Engineer: The site on this bacterial GNAT family acetyltransferase mixes charged, polar and greasy side chains. A binder has to cover the nonpolar surface without stranding polar groups away from water.

The target is: MQEQDEFQETKDIQIVAYEAKYQSAFKSLNVEWISQYFEMEEADYKALDNTEEHILNKGGKVFVALYEGEPVGVCALIKMNDSVYDFELAKMAVSPKAQGKKIGWLLGQQAVRTAKELGASWLYLEGNTLLKASINLYYKLGFREIKERSSPYKRVNIQMELALK

The starting minibinder is: MSQEEMRAALDEYAELIEELLEEIRKNGSGDKDGIYDYLLEAFKLQQESGDEEMNAEYDAAFDEVMDLLM

Structure prediction before any mutation:
Amino acid sequence: MQEQDEFQETKDIQIVAYEAKYQSAFKSLNVEWISQYFEMEEADYKALDNTEEHILNKGGKVFVALYEGEPVGVCALIKMNDSVYDFELAKMAVSPKAQGKKIGWLLGQQAVRTAKELGASWLYLEGNTLLKASINLYYKLGFREIKERSSPYKRVNIQMELALK
Amino acid sequence: MSQEEMRAALDEYAELIEELLEEIRKNGSGDKDGIYDYLLEAFKLQQESGDEEMNAEYDAAFDEVMDLLM
Repeated sequence: MQEQDEFQETKDIQIVAYEAKYQSAFKSLNVEWISQYFEMEEADYKALDNTEEHILNKGGKVFVALYEGEPVGVCALIKMNDSVYDFELAKMAVSPKAQGKKIGWLLGQQAVRTAKELGASWLYLEGNTLLKASINLYYKLGFREIKERSSPYKRVNIQMELALK
Repeated sequence: MSQEEMRAALDEYAELIEELLEEIRKNGSGDKDGIYDYLLEAFKLQQESGDEEMNAEYDAAFDEVMDLLM
């Protein structure tokens, strides 16, 4: 019996590490918001169709939020090949059916804790200001906006960083 | 902006946010985007101020709003 615990960390929300059985949820939850607001791009397919190769095998992590055993949220730490940033916080998605349960906050906090445990000094993220809940979440997590740098995504209009000490 | 002006602006953002939240509670729907817009400006102001002591006075209220909406 594994203690993931949490002590039912928030009443029926449980954050677990990626397993192959969560691959379809990782993809579908992200496709839902991406295709609702934008178009899927090549970098999306790399992360969402090649998750083990692109994320896990390179030292990244994927987190899954379970509500009553159902995957309702995901996010990833993607290892960066960069002189400043250690990981990118990416592919954050929460099911609309699970809003109001702090899932984005719990996922973000877990990602930050894990990055610290992995010895990271800096996190990076990219986003779009149309997604107001996400942008506010990033500010609440302590991210600060940075000047523009290149991105593999056409949809990106804001980039942020977080010092982990 | 002075720290007094920053505090006044943060107080006003908190008040505006609460007014919009009351509308959502009353009607079951409302202007969530407006809440997020005010909250974003408040977070930016807190980062600009760098006054950790003043900013902490607002953290609980702003975190509670975020928790209700997310």

Analyst: Every structure and outcome here is a prediction model's view of the interface, not a laboratory result. The binder has 70 residues, so any higher number belongs to the target. Its second helix lies along the target from K132 to R144, while its third helix and tail reach G100, K102 and L137.

Engineer: Is D33P+L39I+K44H+L68F expected to enhance or reduce affinity?

Analyst: It is expected to reduce it sharply. Binder D33, L39 and K44 originally rest against target K132, N136 and Y139, and L68 grazes G100. The mutant cannot be placed reliably. Proline may disturb the helix, but no single change can be blamed.

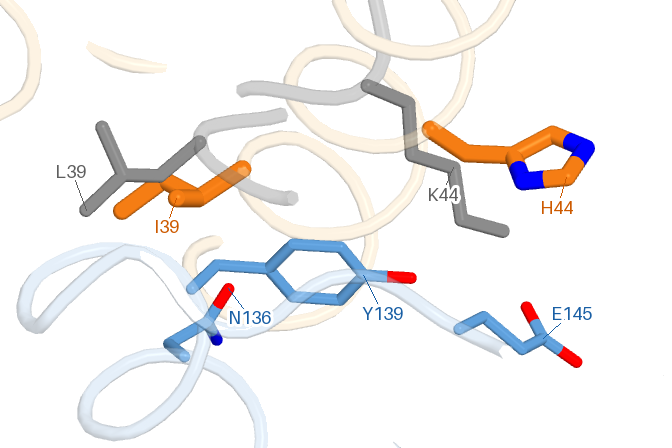
K44H and L39I near target N136, Y139 and E145, with old side chains gray, new ones orange and target residues blue. The close-ups each come from a single predicted structure, whose polar contacts are dashed; the description keeps to bonds found in a majority of the models.

Engineer: Tell me if D33A+L39I+D63I+M70Y compromises binding.

Analyst: Yes, predicted binding is compromised. I63 reaches target W105, but A33 and I39 only brush K132 and N136. The pose shifts, and residue 70 leaves L137 and trades its backbone hydrogen bond with G100 for one to Q99. The losses apparently outweigh the gains.

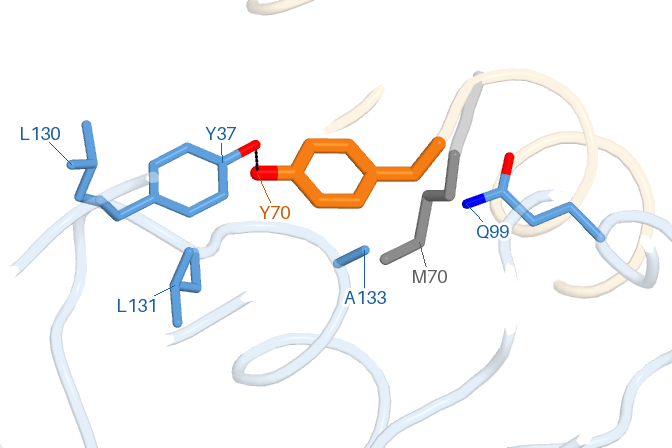
M70Y near target Q99, L130 and A133, with the old binder laid onto the new pose.

Engineer: Assess whether M70Y alone is likely to gain or lose affinity.

Analyst: It is likely to lose a great deal. Tyrosine hydrogen-bonds to the backbone of target A133 but gives up methionine's contacts with G100 and L137. Binder D33 and D37 also stop packing against K132, suggesting that this interface accommodates the ring at a cost elsewhere.

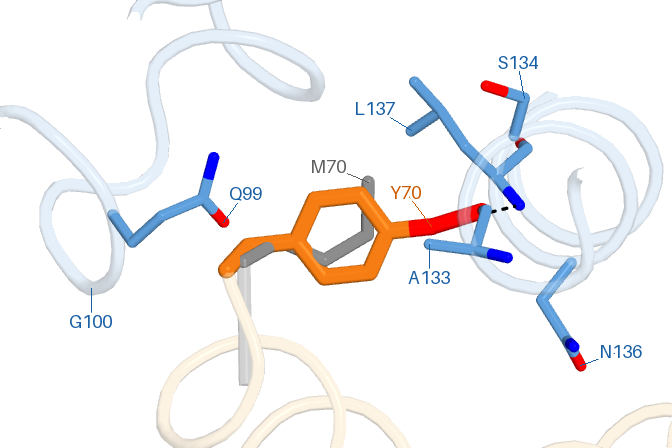
M70Y beside target G100, A133 and L137.

Engineer: Should M66L enhance or reduce affinity?

Analyst: It is expected to do neither. Leucine keeps methionine's contacts with target N136 and K140 while losing L137. A similarly greasy side chain seems adequate, but the change is not kept.

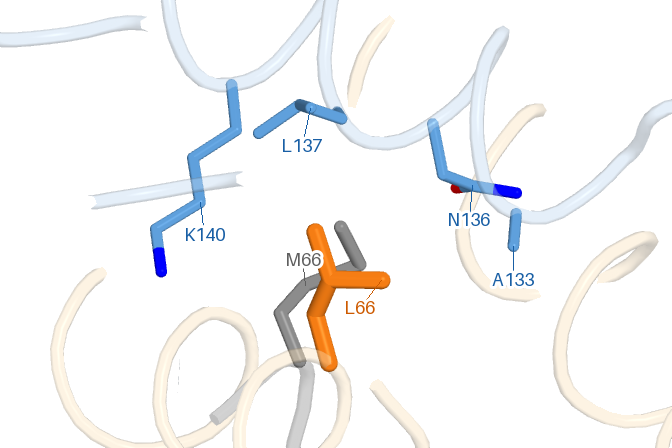
M66L beside target N136, L137 and K140.

Engineer: Does D63W compromise binding?

Analyst: Yes, in the prediction. Aspartate touches only target K140, whereas tryptophan also covers K102 and W105. However, binder Y36 and L39 lose their packing against N136, and D37 against K132. Extra bulk on one helix may unseat the other.

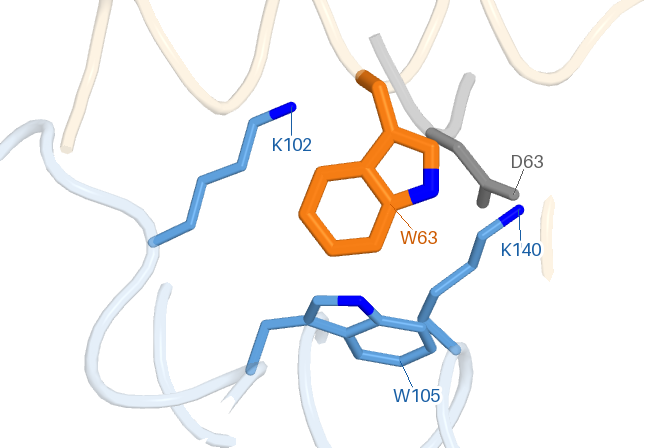
D63W beside target K102, W105 and K140.

Engineer: Is Y36D likely to gain or lose affinity?

Analyst: It is likely to lose affinity. Tyrosine lies across target K132, A133 and N136. Aspartate adds a hydrogen bond to N136 but packs against K132 alone, and neighboring binder residues lose contacts too. That bond probably cannot replace the ring's broad surface.

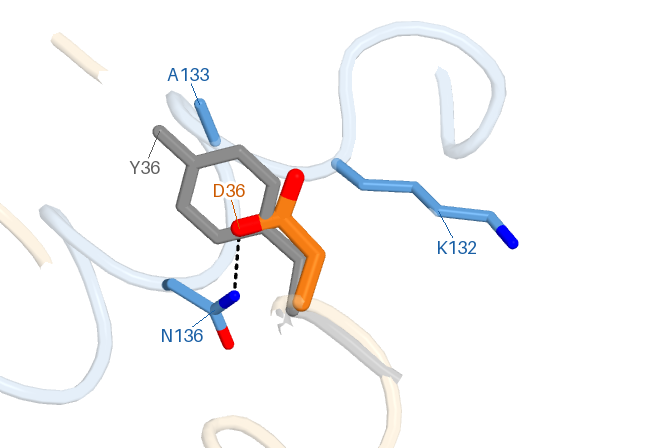
Y36D beside target K132, A133 and N136.

Engineer: Would you expect K32Q+D37S+L39Y+D63I to enhance or reduce affinity?

Analyst: I expect a large reduction. K32 has no stable partner, but the other changes remove D37's salt bridge to target K132 and alter the residues facing N136 and K140. No trustworthy pose emerges, so the cause stays unresolved.

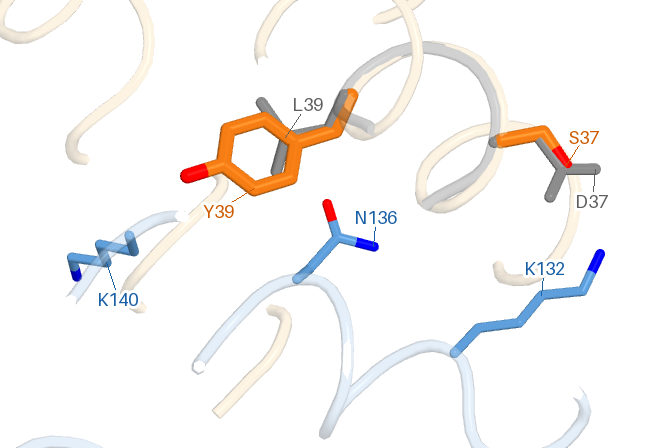
L39Y and D37S near target K132, N136 and K140, with the mutant laid onto the earlier design's pose.

Engineer: Tell me if D33Q+D37Y+F43N+Q47Y compromises binding.

Analyst: Yes, modelled binding suffers badly, with no dependable placement. The mutant gives up two acids beside target K132, a ring against N136, Y139 and K140, and a glutamine bonded to the F143 backbone. Any of these could matter.

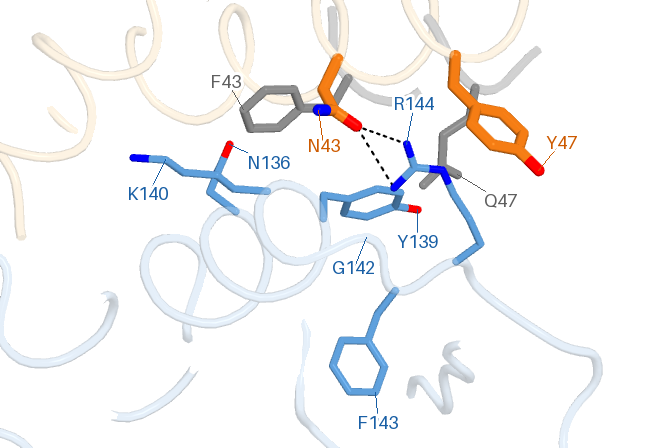
F43N and Q47Y near target Y139, K140, F143 and R144.

Engineer: Assess whether L39E+F43Y+Q47E+M70Y is likely to gain or lose affinity.

Analyst: It is likely to gain affinity, and it replaces the starting sequence as the working design. Where leucine simply touches target N136, E39 hydrogen-bonds to it and forms a salt bridge with K140. Y43 adds a hydrogen bond to K140, and E47 pairs with R144. Y70 bonds to the A133 backbone and contacts L137, while its own backbone bonds with G100, K101 and K102.

Acids plausibly suit these basic residues, though no change earns the credit individually. Since M70Y alone fares badly, its effect appears to depend on the others.

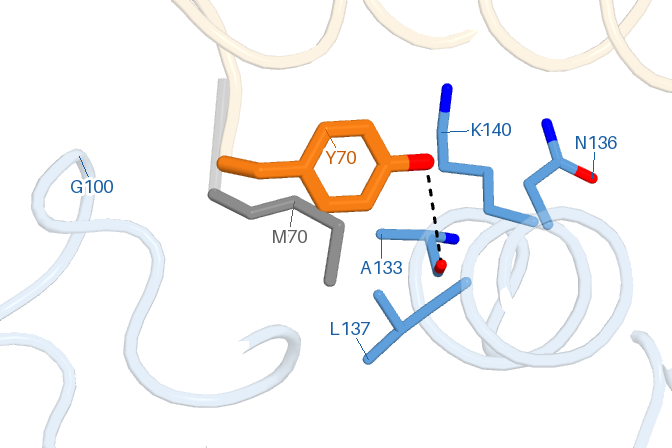
M70Y among target G100, A133, L137 and K140.

Engineer: On that working design, is I17V expected to enhance or reduce affinity?

Analyst: It is expected to reduce it. Neither side chain at this first-helix position holds a target contact, so direct contacts don't explain it. Binder Y70 loses its bond to A133, perhaps through altered packing inside the binder.

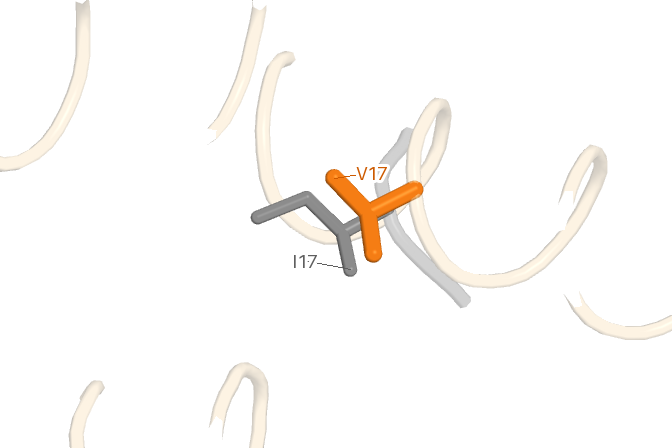
I17V, with no target residue close enough to draw.

Engineer: Does L40Q compromise binding?

Analyst: Yes, computed binding weakens. Glutamine retains leucine's contact with target Y139 and adds a hydrogen bond to N136. Pulling an amide out of water here may cost more than that bond returns.

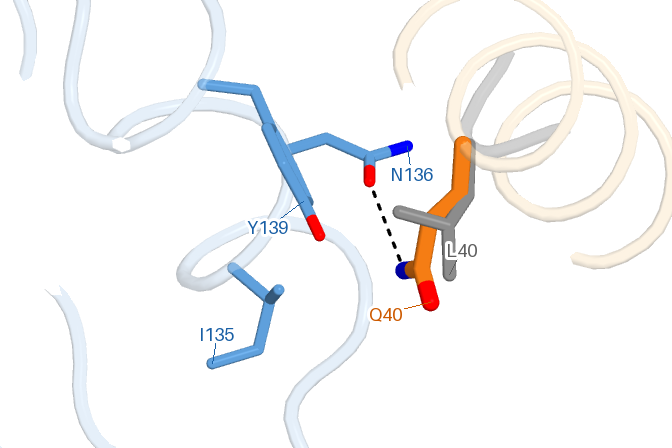
L40Q beside target I135, N136 and Y139.

Engineer: Is Y70F likely to gain or lose affinity?

Analyst: It is likely to lose heavily. The ring still meets target A133 and L137, but without the hydroxyl it cannot bond to the A133 backbone. The backbone bonds with K101 and K102 also disappear, so the hydroxyl may help position the whole tail.

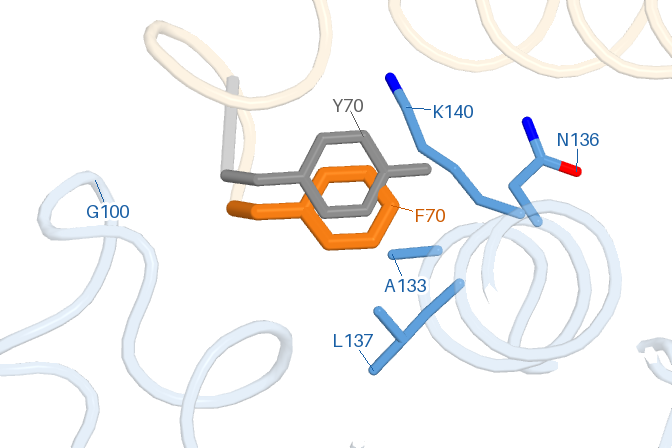
Y70F beside target G100, A133, N136 and L137.

Engineer: Should Y70V enhance or reduce affinity?

Analyst: A steep reduction is predicted. Valine keeps none of tyrosine's contacts and sits against target V94 instead. It is probably too short to span the original site.

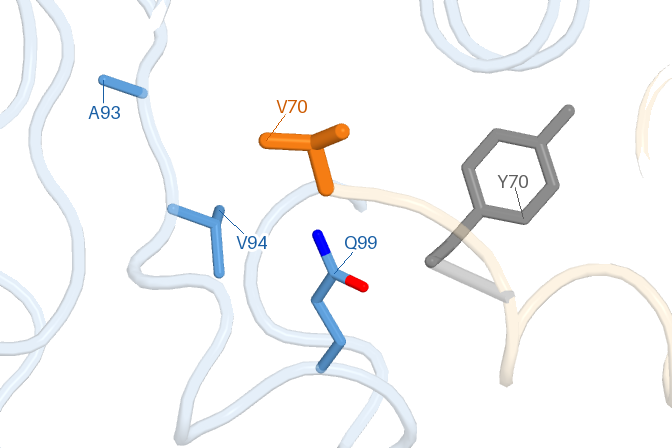
Y70V near target A93, V94 and Q99, with the old binder laid onto the new pose.

Engineer: Tell me if Y70E compromises binding.

Analyst: Yes, severely, according to the prediction. Tyrosine's network gives way to glancing contacts with target Q99 and G100, and binder M66 leaves K102 and W105. Despite the nearby lysines, a carboxylate seems ill suited to the nonpolar side chains of A133 and L137.

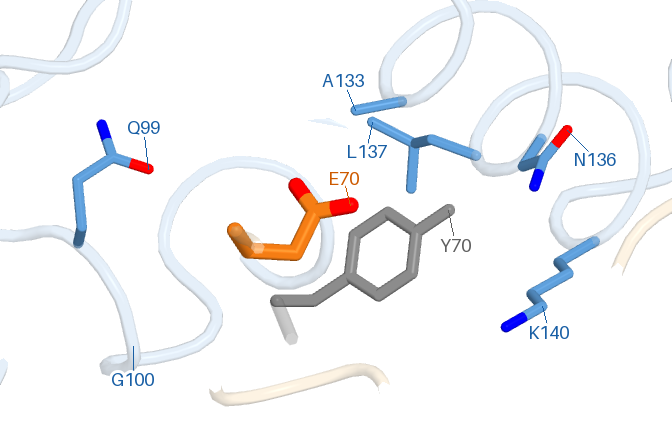
Y70E near target Q99, G100, A133 and L137.

Engineer: Assess whether M66N is likely to gain or lose affinity.

Analyst: A large loss is likely. In the working design, methionine lies against target K102, W105 and K140. Asparagine only skims the lysines and misses W105. An indole and the hydrocarbon stems of lysines presumably favor something larger and less polar.

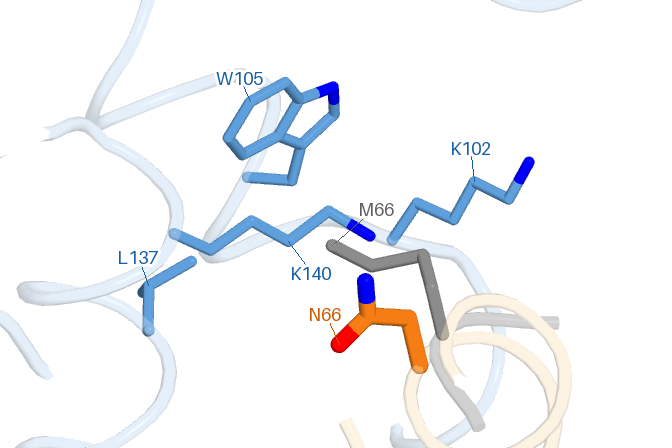
M66N near target K102, W105 and K140.

Engineer: Is M66F expected to enhance or reduce affinity?

Analyst: It is expected to enhance it, and it joins the working design. Phenylalanine keeps the same three target partners and adds a backbone hydrogen bond to K102. The ring may fill this patch better. The gain comes even though binder E39 and D67 lose salt bridges and Y43 loses its bond to K140.

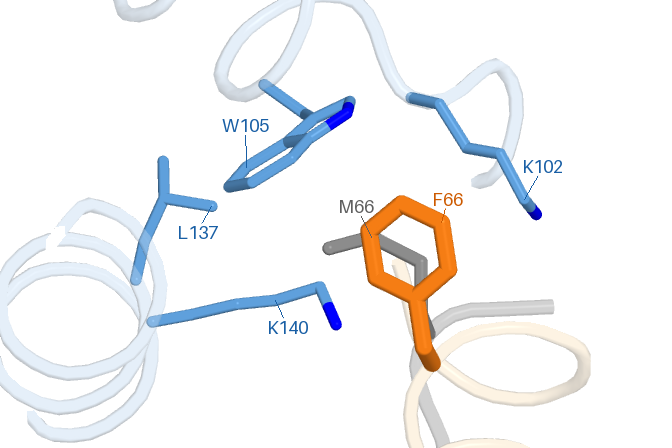
M66F beside target K102, W105 and K140.

Engineer: Does Y43F+E47K+A61V+Y70M compromise binding?

Analyst: Yes, predicted binding falls sharply. F43 keeps target Y139 but loses N136 and K140. K47 forfeits the salt bridge to R144, and M70 bonds with the G100 backbone instead of K102. Position 61 stays off the interface. Charge reversal and the two missing hydroxyls are all plausible causes, which this mutant cannot separate.

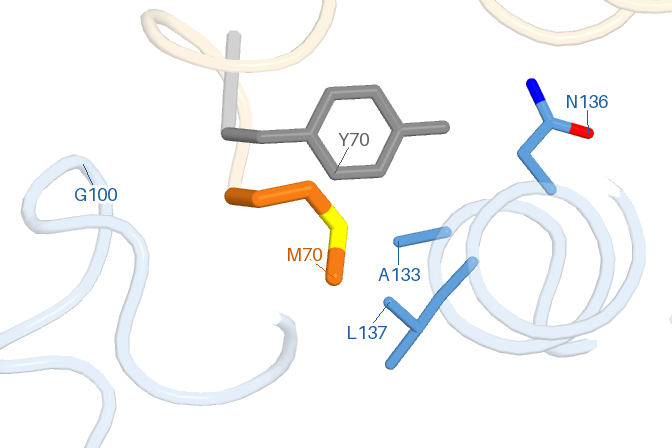
Y70M beside target G100, A133 and L137.

Engineer: Is A60P likely to gain or lose affinity?

Analyst: Likely neither; predicted affinity holds. Neither residue makes a lasting target contact. Proline often strains a helix, yet seems tolerated at this point in the third. The working design keeps alanine.

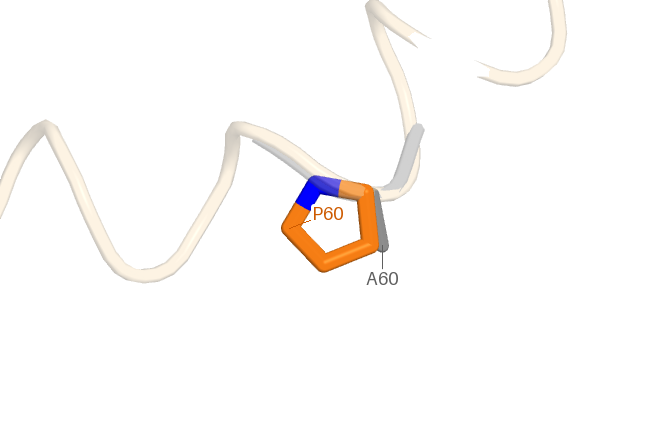
A60P, with no target residue close enough to draw.

Engineer: Would you expect L40F to enhance or reduce affinity?

Analyst: I expect enhancement, and the change is kept. Leucine touches only target Y139, while phenylalanine also reaches T129, K132 and I135, with a backbone hydrogen bond to N136. Binder E39 and Y43 regain their polar links to K140, and K44 pairs with E145. Taken with L40Q, this suggests the position rewards broad nonpolar coverage.

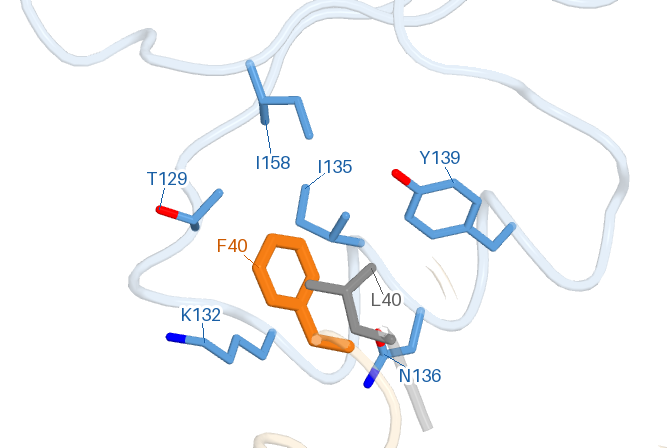
L40F among target T129, K132, I135 and Y139.

Engineer: Which design comes out best overall?

Analyst: The one carrying L39E+L40F+F43Y+Q47E+M66F+M70Y, which has a confidently modelled interface and is predicted to bind far better than the start.

Its sequence is: MSQEEMRAALDEYAELIEELLEEIRKNGSGDKDGIYDYEFEAYKLQEESGDEEMNAEYDAAFDEVFDLLY

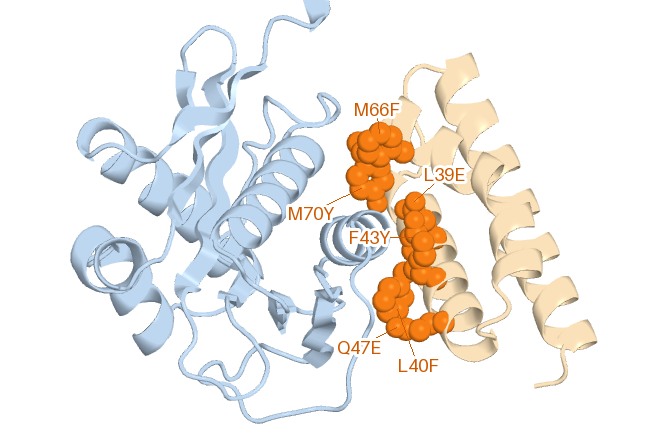
The final complex, with the target pale blue, the binder pale orange and side chains that differ from the start as orange spheres.

Engineer: What does this target want from a binder?

Analyst: The predictions favor aromatic anchors flanked by polar partners. Single changes support phenylalanine at binder position 40 against target I135 and Y139, phenylalanine at 66 against W105 and the lysine stems, and tyrosine over aspartate at 36. Position 70 favors tyrosine, hydroxyl included, though only in designs that also carry E39, Y43 and E47.

Those three are supported as a group. E39 and Y43 engage target N136 and K140. E47 is less clear, since it ends up bonded to Y139 and the E145 backbone, close to that residue's like charge. Binder D37 and K44 supply opposite charges for K132 and E145.

The predictions disfavor small or polar replacements at the anchors, tryptophan at 63, and trimming I17, even though it lies away from the target. They also favor judging a change across the whole interface, because a new contact can come at the expense of several others.